# Side-chain swaps in a minibinder against FliT

The target was the flagellar protein FliT of *Yersinia enterocolitica*: MERHQHLLSEYQQILTLSEQMLVLATEGNWDALVDLEMTYLKAVESTANITISSCSSLMLQDLLREKLRAILDNEIEIKRLLQLRLDRLSDLVGQSTKQQAVNNTYGQFPDHALLLGETQ

The starting binder had 66 residues: SNEFYEELKAEGGLSPEERLAVIEAERRTVDALTEADPRTRELLRIWIIDLGGDPEEQAEILAMAQ

The two are predicted to dock like this:
């Protein structure tokens, strides 16, 4: 009973952290996400070291699987948001580099300067 | 979306060089977050294997952890 409550508590903590991380990723609060990720990773590492092969309760296995599925759903969405942002930032770097190259080559005409934007 | 562009505008008065530095700083942070993901996914795969249970449900969750 105490081992089962400990496992459920650890999985619930990780699920709660992943939900908080998803909120931060959705808001684009990357600095706060970095801080929370450190706590999340330690919790994942600690829980992964707990052997559960001796767990014979089918109900406990189902509960843990449901929490793990929810954690993975959050991980998938966070990864999608991170990649989307990385692609966007890479585009903006590329546009800024092109603007500087244009400025260096034709830079005596300010109307050649391009503003950074969200879409182009 | 417009959120990133509006954040740069809100910082007002940034030169092109300063704006690039802000973009690069955010890119480094986001890149560091994406590079931590494979380690987390590997640890979650260990959980899935240790959890055991119904083979069909195991296969579904393992696919999610890829």
């Amino acid at each position: 009973m105490e081992r089962h409550q400990h496992l459920l508590s650890e999985y619930q903590q990780i699920l709660t952290l992943s939900e908080q991380m998803l909120v931060l990723a959705t808001e684009g609060n990357w600095d706060a996400l970095v801080d929370l990720e450190m706590t999340y990773l330690k919790a994942v590492e600690s829980t992964a070291n707990i052997t559960i092969s001796s767990c014979s309760s089918l109900m406990l296995q189902d509960l843990l699987r449901e929490k793990l599925r929810a954690i993975l759903d959050n991980e998938i969405e966070i990864k999608r948001l991170l990649q989307l942002r990385l692609d966007r930032l890479s585009d903006l770097v590329g546009q800024s580099t092109k603007q500087q190259a244009v400025n260096n080559t034709y830079g005596q005409f300010p109307d050649h300067a391009l503003l950074l934007g969200e879409t182009q | 979306s417009n959120e990133f562009y509006e954040e740069l505008k809100a910082e007002g008065g940034l030169s092109p060089e300063e704006r690039l530095a802000v973009i690069e700083a955010e890119r480094r942070t986001v890149d560091a977050l994406t590079e931590a993901d494979p380690r987390t996914r590997e640890l979650l795969r260990i959980w899935i294997i240790d959890l055991g249970g119904d083979p069909e449900e195991q296969a579904e969750i393992l696919a999610m952890a890829q």

The site lay mostly on FliT's helices. Binder helix 1 ran from target L92 and V93, past W30 and L82, to Y11 and I52, while binder helix 2 lay against target R65, R69 and L72.

Nothing here was measured: the structures were predicted and the changes in binding computed. Each mutant was built on and compared with the template, the best design so far, and its swaps were carried forward only if it became the new template.

## The N-terminal loop and the W30 patch

Mutant 1 changed F to L at position 4, a loop residue that rested on target L92. Binding-wise, the variant was predicted to be unchanged. Leucine reached target R85, L89 and L92, but binder L20 left target V93, so gains and losses may have balanced.

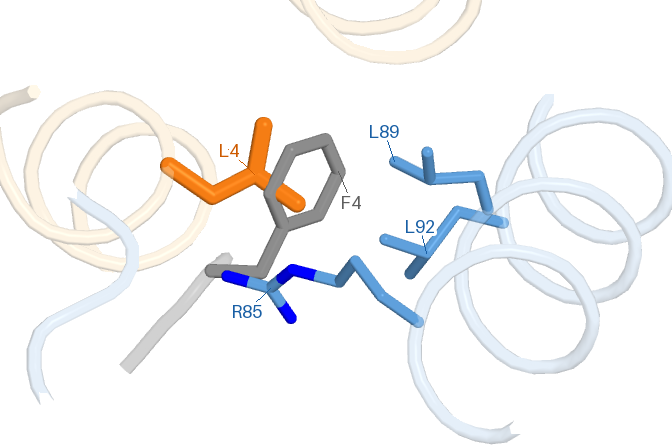
F to L at position 4 is shown with the old side chain in gray, the new in orange, and target R85, L89 and L92 in blue. In every panel, a dashed line is a polar contact in that particular model; a bond that most other predictions lack is treated as absent in the text.

Mutant 2 changed L to R at position 33, which sat among target W30, L33, V34, E37 and L82. From what the model said, the swap likely diminished binding greatly. The binder could not be placed reliably. A charged side chain was probably too costly to bury in this largely hydrophobic patch.

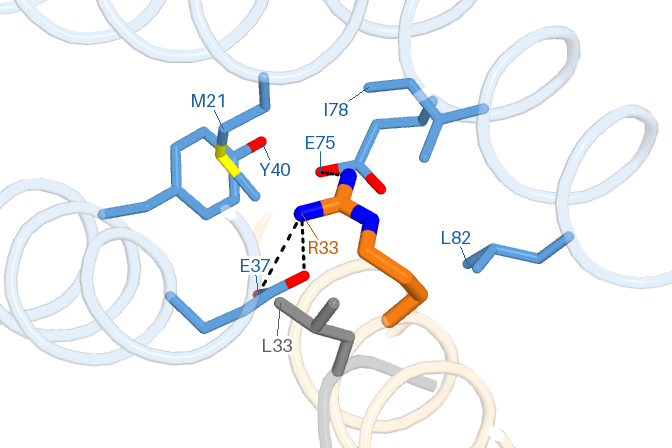
L to R at position 33 is shown near target E37, Y40 and L82, with the old binder laid onto the new pose.

Mutant 3 combined Y to L at position 5, R to L at 27 and T to H at 29. Binder Y5 had no steady partner, R27 lay on target L86 and L89, and T29 on target W30. Predicted affinity turned out far lower. No trustworthy structure emerged to explain the drop or single out a swap.

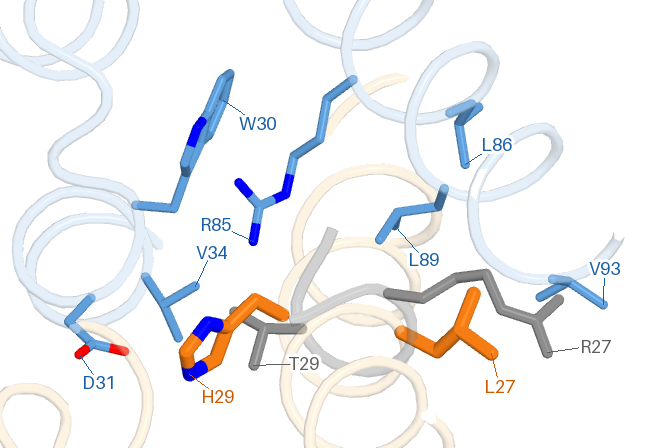
T to H at position 29 and R to L at 27 are shown with target W30, L86 and L89.

## The far end of helix 1

Mutant 4 changed L to M at position 51, which nestled among target I52, Q61, L64 and R65. Computed binding placed it far below the template. The binder shifted: methionine met target I52, R65 and L68, and distant salt bridges to target E45 and K79 broke. Leucine's branched shape may have seated the helix better than the longer methionine.

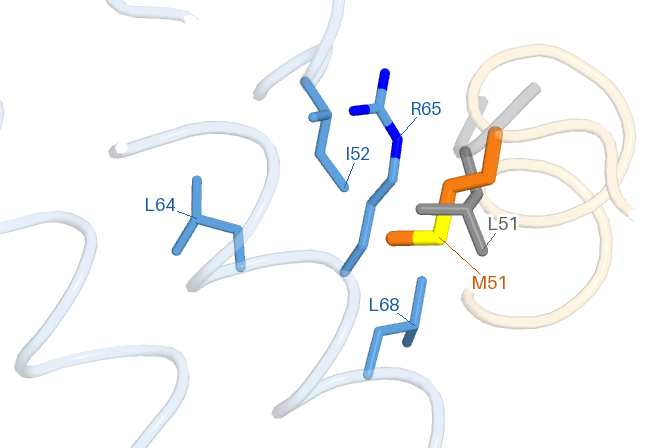
L to M at position 51 is shown with target I52, L64, R65 and L68, the old binder overlaid on the new pose.

Mutant 5 changed W to M at position 47, whose ring touched target Y11, I14, V44, T47, A48 and L68. Binding-wise, the variant was greatly improved in the model, and it became the template. Methionine kept only target Y11, T47 and A48, while binder I61 gained target L72. A slim, flexible side chain perhaps fitted where the rigid ring had crowded the helices.

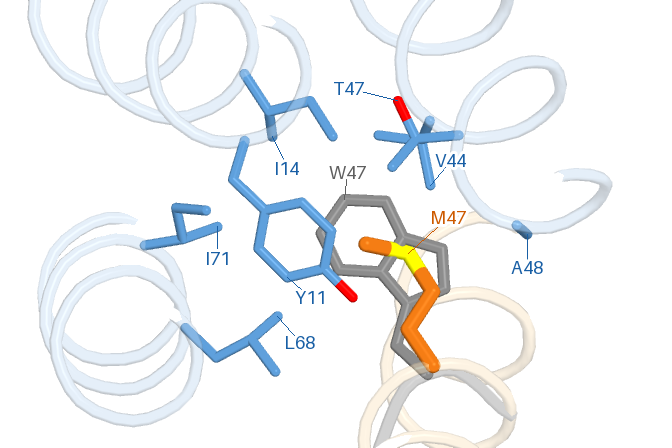
W to M at position 47 is shown among target Y11, V44, T47, A48 and L68.

## Mid-helix contacts and helix 2

Mutant 6 combined V to I at position 30, Q to V at 58 and A to L at 65. Binder V30 touched target W30, L82, L86 and L89, Q58 hydrogen-bonded to target R65, and A65 met target L72. According to the model, these swaps likely had no effect on binding. I30 traded target L89 for R85, V58 lost the hydrogen bond, and L65 reached target E75, I76 and K79. These exchanges may have cancelled.

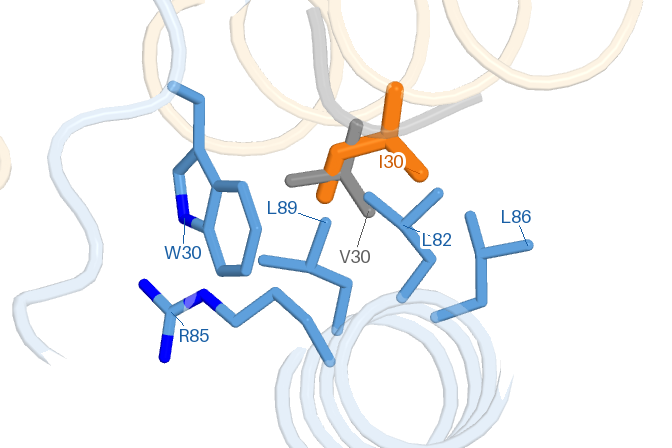
V to I at position 30 is shown with target W30, L82, R85, L86 and L89.

Mutant 7 combined F to L at position 4, R to A at 27 and A to T at 65. Binder F4 and R27 both rested on target L89, and A65 on target L72. Predicted affinity came out about the same. L4 only grazed the target, but A27 and T65 kept their partners, suggesting that arginine's length was dispensable.

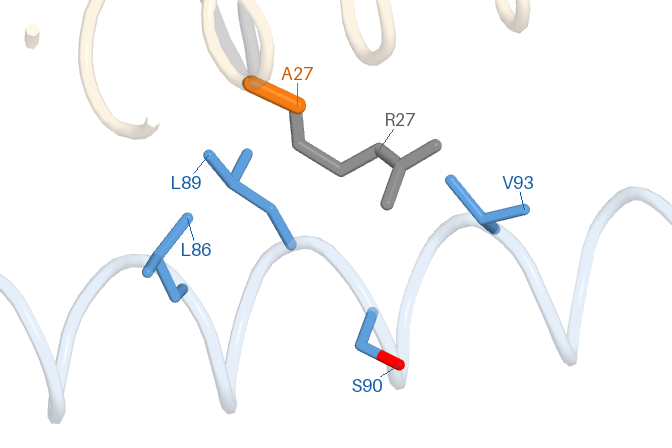
R to A at position 27 is shown beside target L86, L89 and V93.

Mutant 8 combined F to L at position 4, R to A at 27, T to A at 40 and Q to V at 58. Binder F4 and R27 touched target L89, T40 lay on target Y40, and Q58 bonded to target R65. The calculation placed it below the template. L4 and A27 held their contacts, A40 merely brushed the target, and V58 disengaged. Lost salt bridges to target E45 and K79 may have contributed, but no swap could be blamed alone.

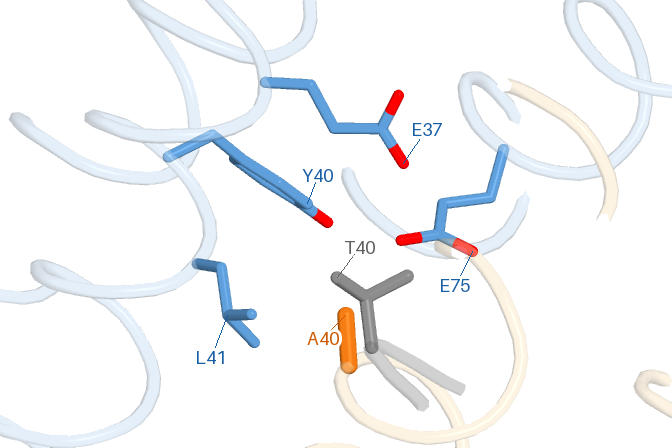
T to A at position 40 is shown with target E37, Y40, L41 and E75.

Mutant 9 changed R to N at position 39, which formed a salt bridge with target E45. Binding-wise, the variant was modelled as unchanged. Asparagine found no lasting partner, so the bridge was probably worth little, or was offset by new contacts at the binder's N-terminus.

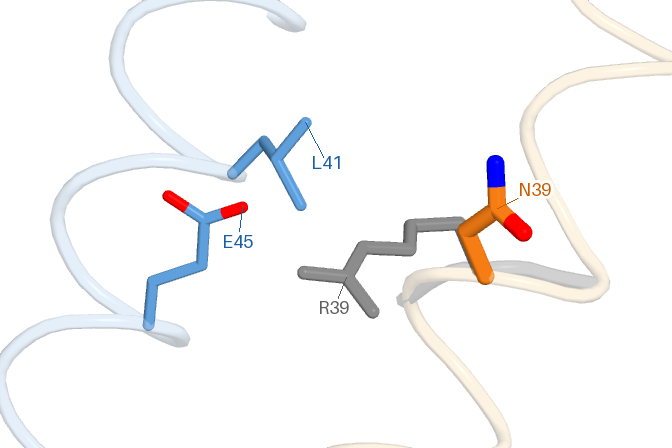
R to N at position 39 is shown beside target L41 and E45.

Mutant 10 combined D to R at position 31, T to Q at 34, T to A at 40 and I to L at 61. Binder D31 and T34 skimmed target L86 and L82 respectively, T40 touched target Y40, and I61 lay against target R65, L68, R69 and L72. From what the model said, the set likely enhanced binding slightly, and it became the template.

Binder R31 settled on target L86 and Q34 hydrogen-bonded to target Q83, whereas A40 made only glancing contacts and L61 gave up target L68. The longer polar side chains may have supplied useful reach, though neither was tested alone.

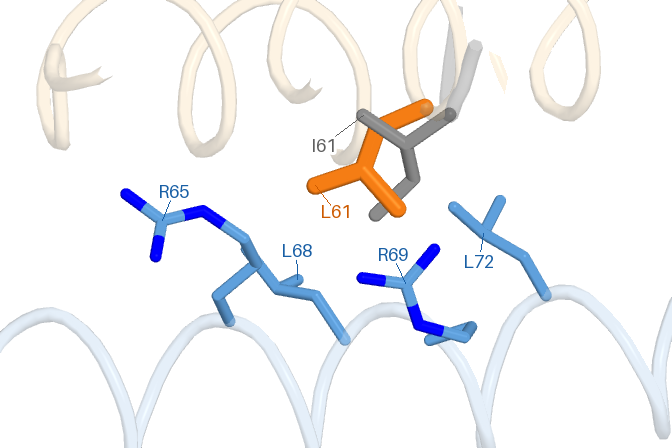
I to L at position 61 is shown with target R65, L68, R69 and L72.

## The margins of the interface

Mutant 11 combined R to L at position 19, L to F at 20 and R to L at 31. Binder R19 grazed target L92 and S96, L20 touched target V93, and R31 lay on target L86. Computed affinity turned out unchanged. L19 made no steady contact, F20 added target L115, and L31 stayed on target L86. Extra hydrophobicity apparently offered little here.

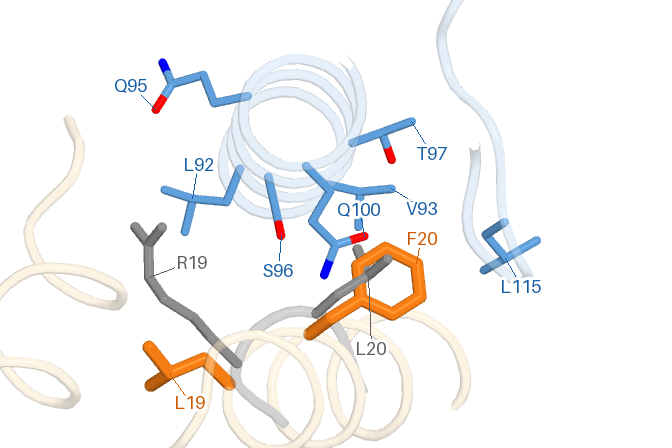
L to F at position 20 and R to L at 19 are shown with target L92, V93, S96 and L115.

Mutant 12 combined Y to F at position 5, P to H at 16, D to L at 50 and D to S at 54. Binder Y5 had no regular partner, while P16 lightly touched target Q100, D50 target A48 and I52, and D54 target Q61 and R65. The prediction placed it below the template.

Binder F5 lay on target R85, R88, L89 and L92, H16 hydrogen-bonded to target S96 and Q100, L50 met target I52, and S54 held no contact. These gains did not explain the decline, although binder E26's loss of packing against target W30 may have mattered.

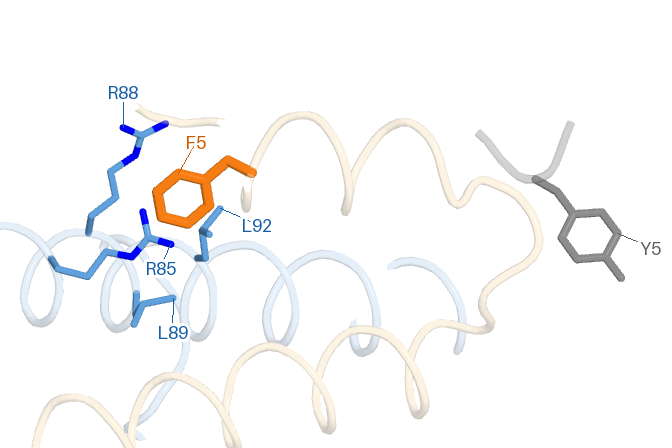
Y to F at position 5 is shown with target R85, R88, L89 and L92, the old binder superimposed on the new pose.

Mutant 13 changed D to W at position 50, which brushed target A48 and I52. Binding-wise, the variant was expected to match the template. Tryptophan covered target T51 and I52 and hydrogen-bonded to the T51 backbone. Its binder neighbour L51 lost interactions with target Q61 and R65, possibly erasing any benefit.

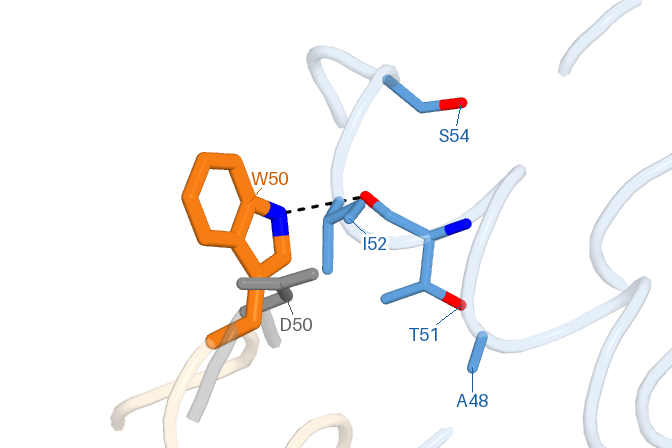
D to W at position 50 is shown beside target A48, T51 and I52.

Mutant 14 combined R to A at position 27, D to G at 37 and A to T at 65. Binder R27 lay on target L89 and V93, D37 sat near the like-charged target E75, and A65 skimmed target L72. By the model's account, these swaps likely enhanced binding, and the mutant became the template.

Binder A27 only grazed target L86 and L89, G37 had no steady contact, and T65 pressed on target L72. Binder R41 also gained a salt bridge to target E75. Relief of charge repulsion was a plausible cause, since the other two swaps had appeared in the neutral mutant 7, but the glycine was never tested alone.

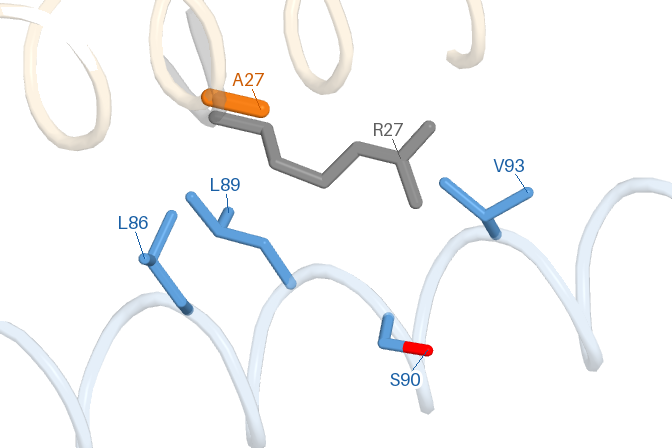
R to A at position 27 is shown with target L86, L89, S90 and V93.

Mutant 15 changed L to H at position 20, which rested on target V93. Modelled affinity proved essentially unchanged. Histidine only brushed target V93, S96 and T97, suggesting that close packing here contributed little.

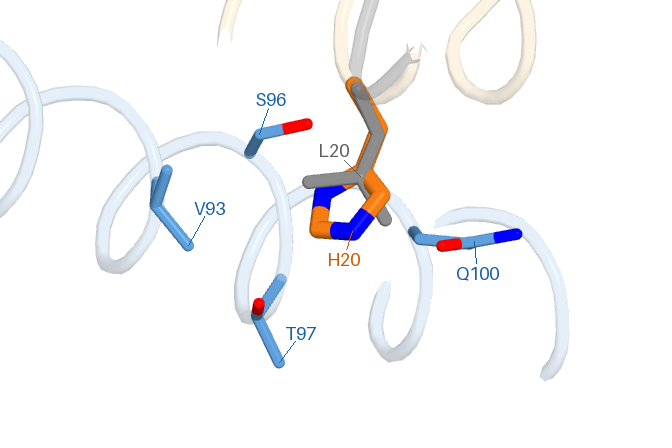
L to H at position 20 is shown near target V93, S96 and T97.

## The whole interface

Mutant 14 was the best design, predicted to bind far better than the start. It carried M47 from mutant 5, R31, Q34, A40 and L61 from mutant 10, and its own A27, G37 and T65.

Its sequence was: SNEFYEELKAEGGLSPEERLAVIEAEARTVRALQEAGPRARELLRIMIIDLGGDPEEQAELLAMTQ

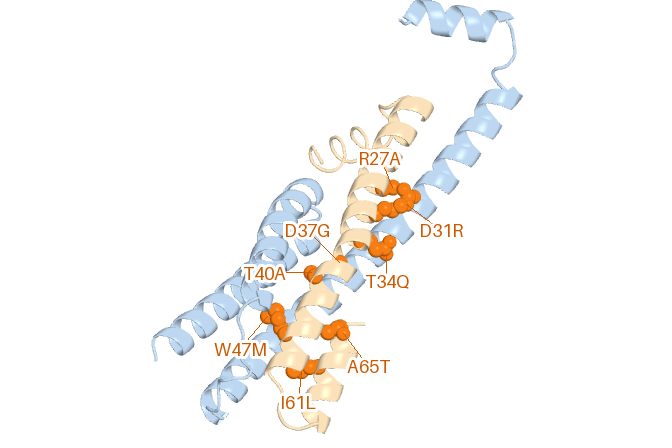
The final complex is shown with the target pale blue, the binder pale orange, and side chains that differ from the start as orange spheres.

The predictions favored a binder with well-fitted hydrophobic side chains along helix 1: leucine at 33 against target W30 and L82, methionine rather than tryptophan at 47 against target Y11, T47 and A48, and leucine at 51 beside target L64. Binder V30, L44, L61 and M64 extended this surface. Around it, binder E26, E57 and E60 paired with target R85, R65 and R69, and binder R41 with target E75, though none of these charges was varied. Glutamine at 34 and removal of the acid at 37 were favored only within groups of swaps.

The predictions argued against arginine at 33, a bulky ring at 47 and methionine at 51. Positions 4, 20, 39 and 50 each tolerated a single swap, and adding contacts at the margins did not by itself improve predicted binding.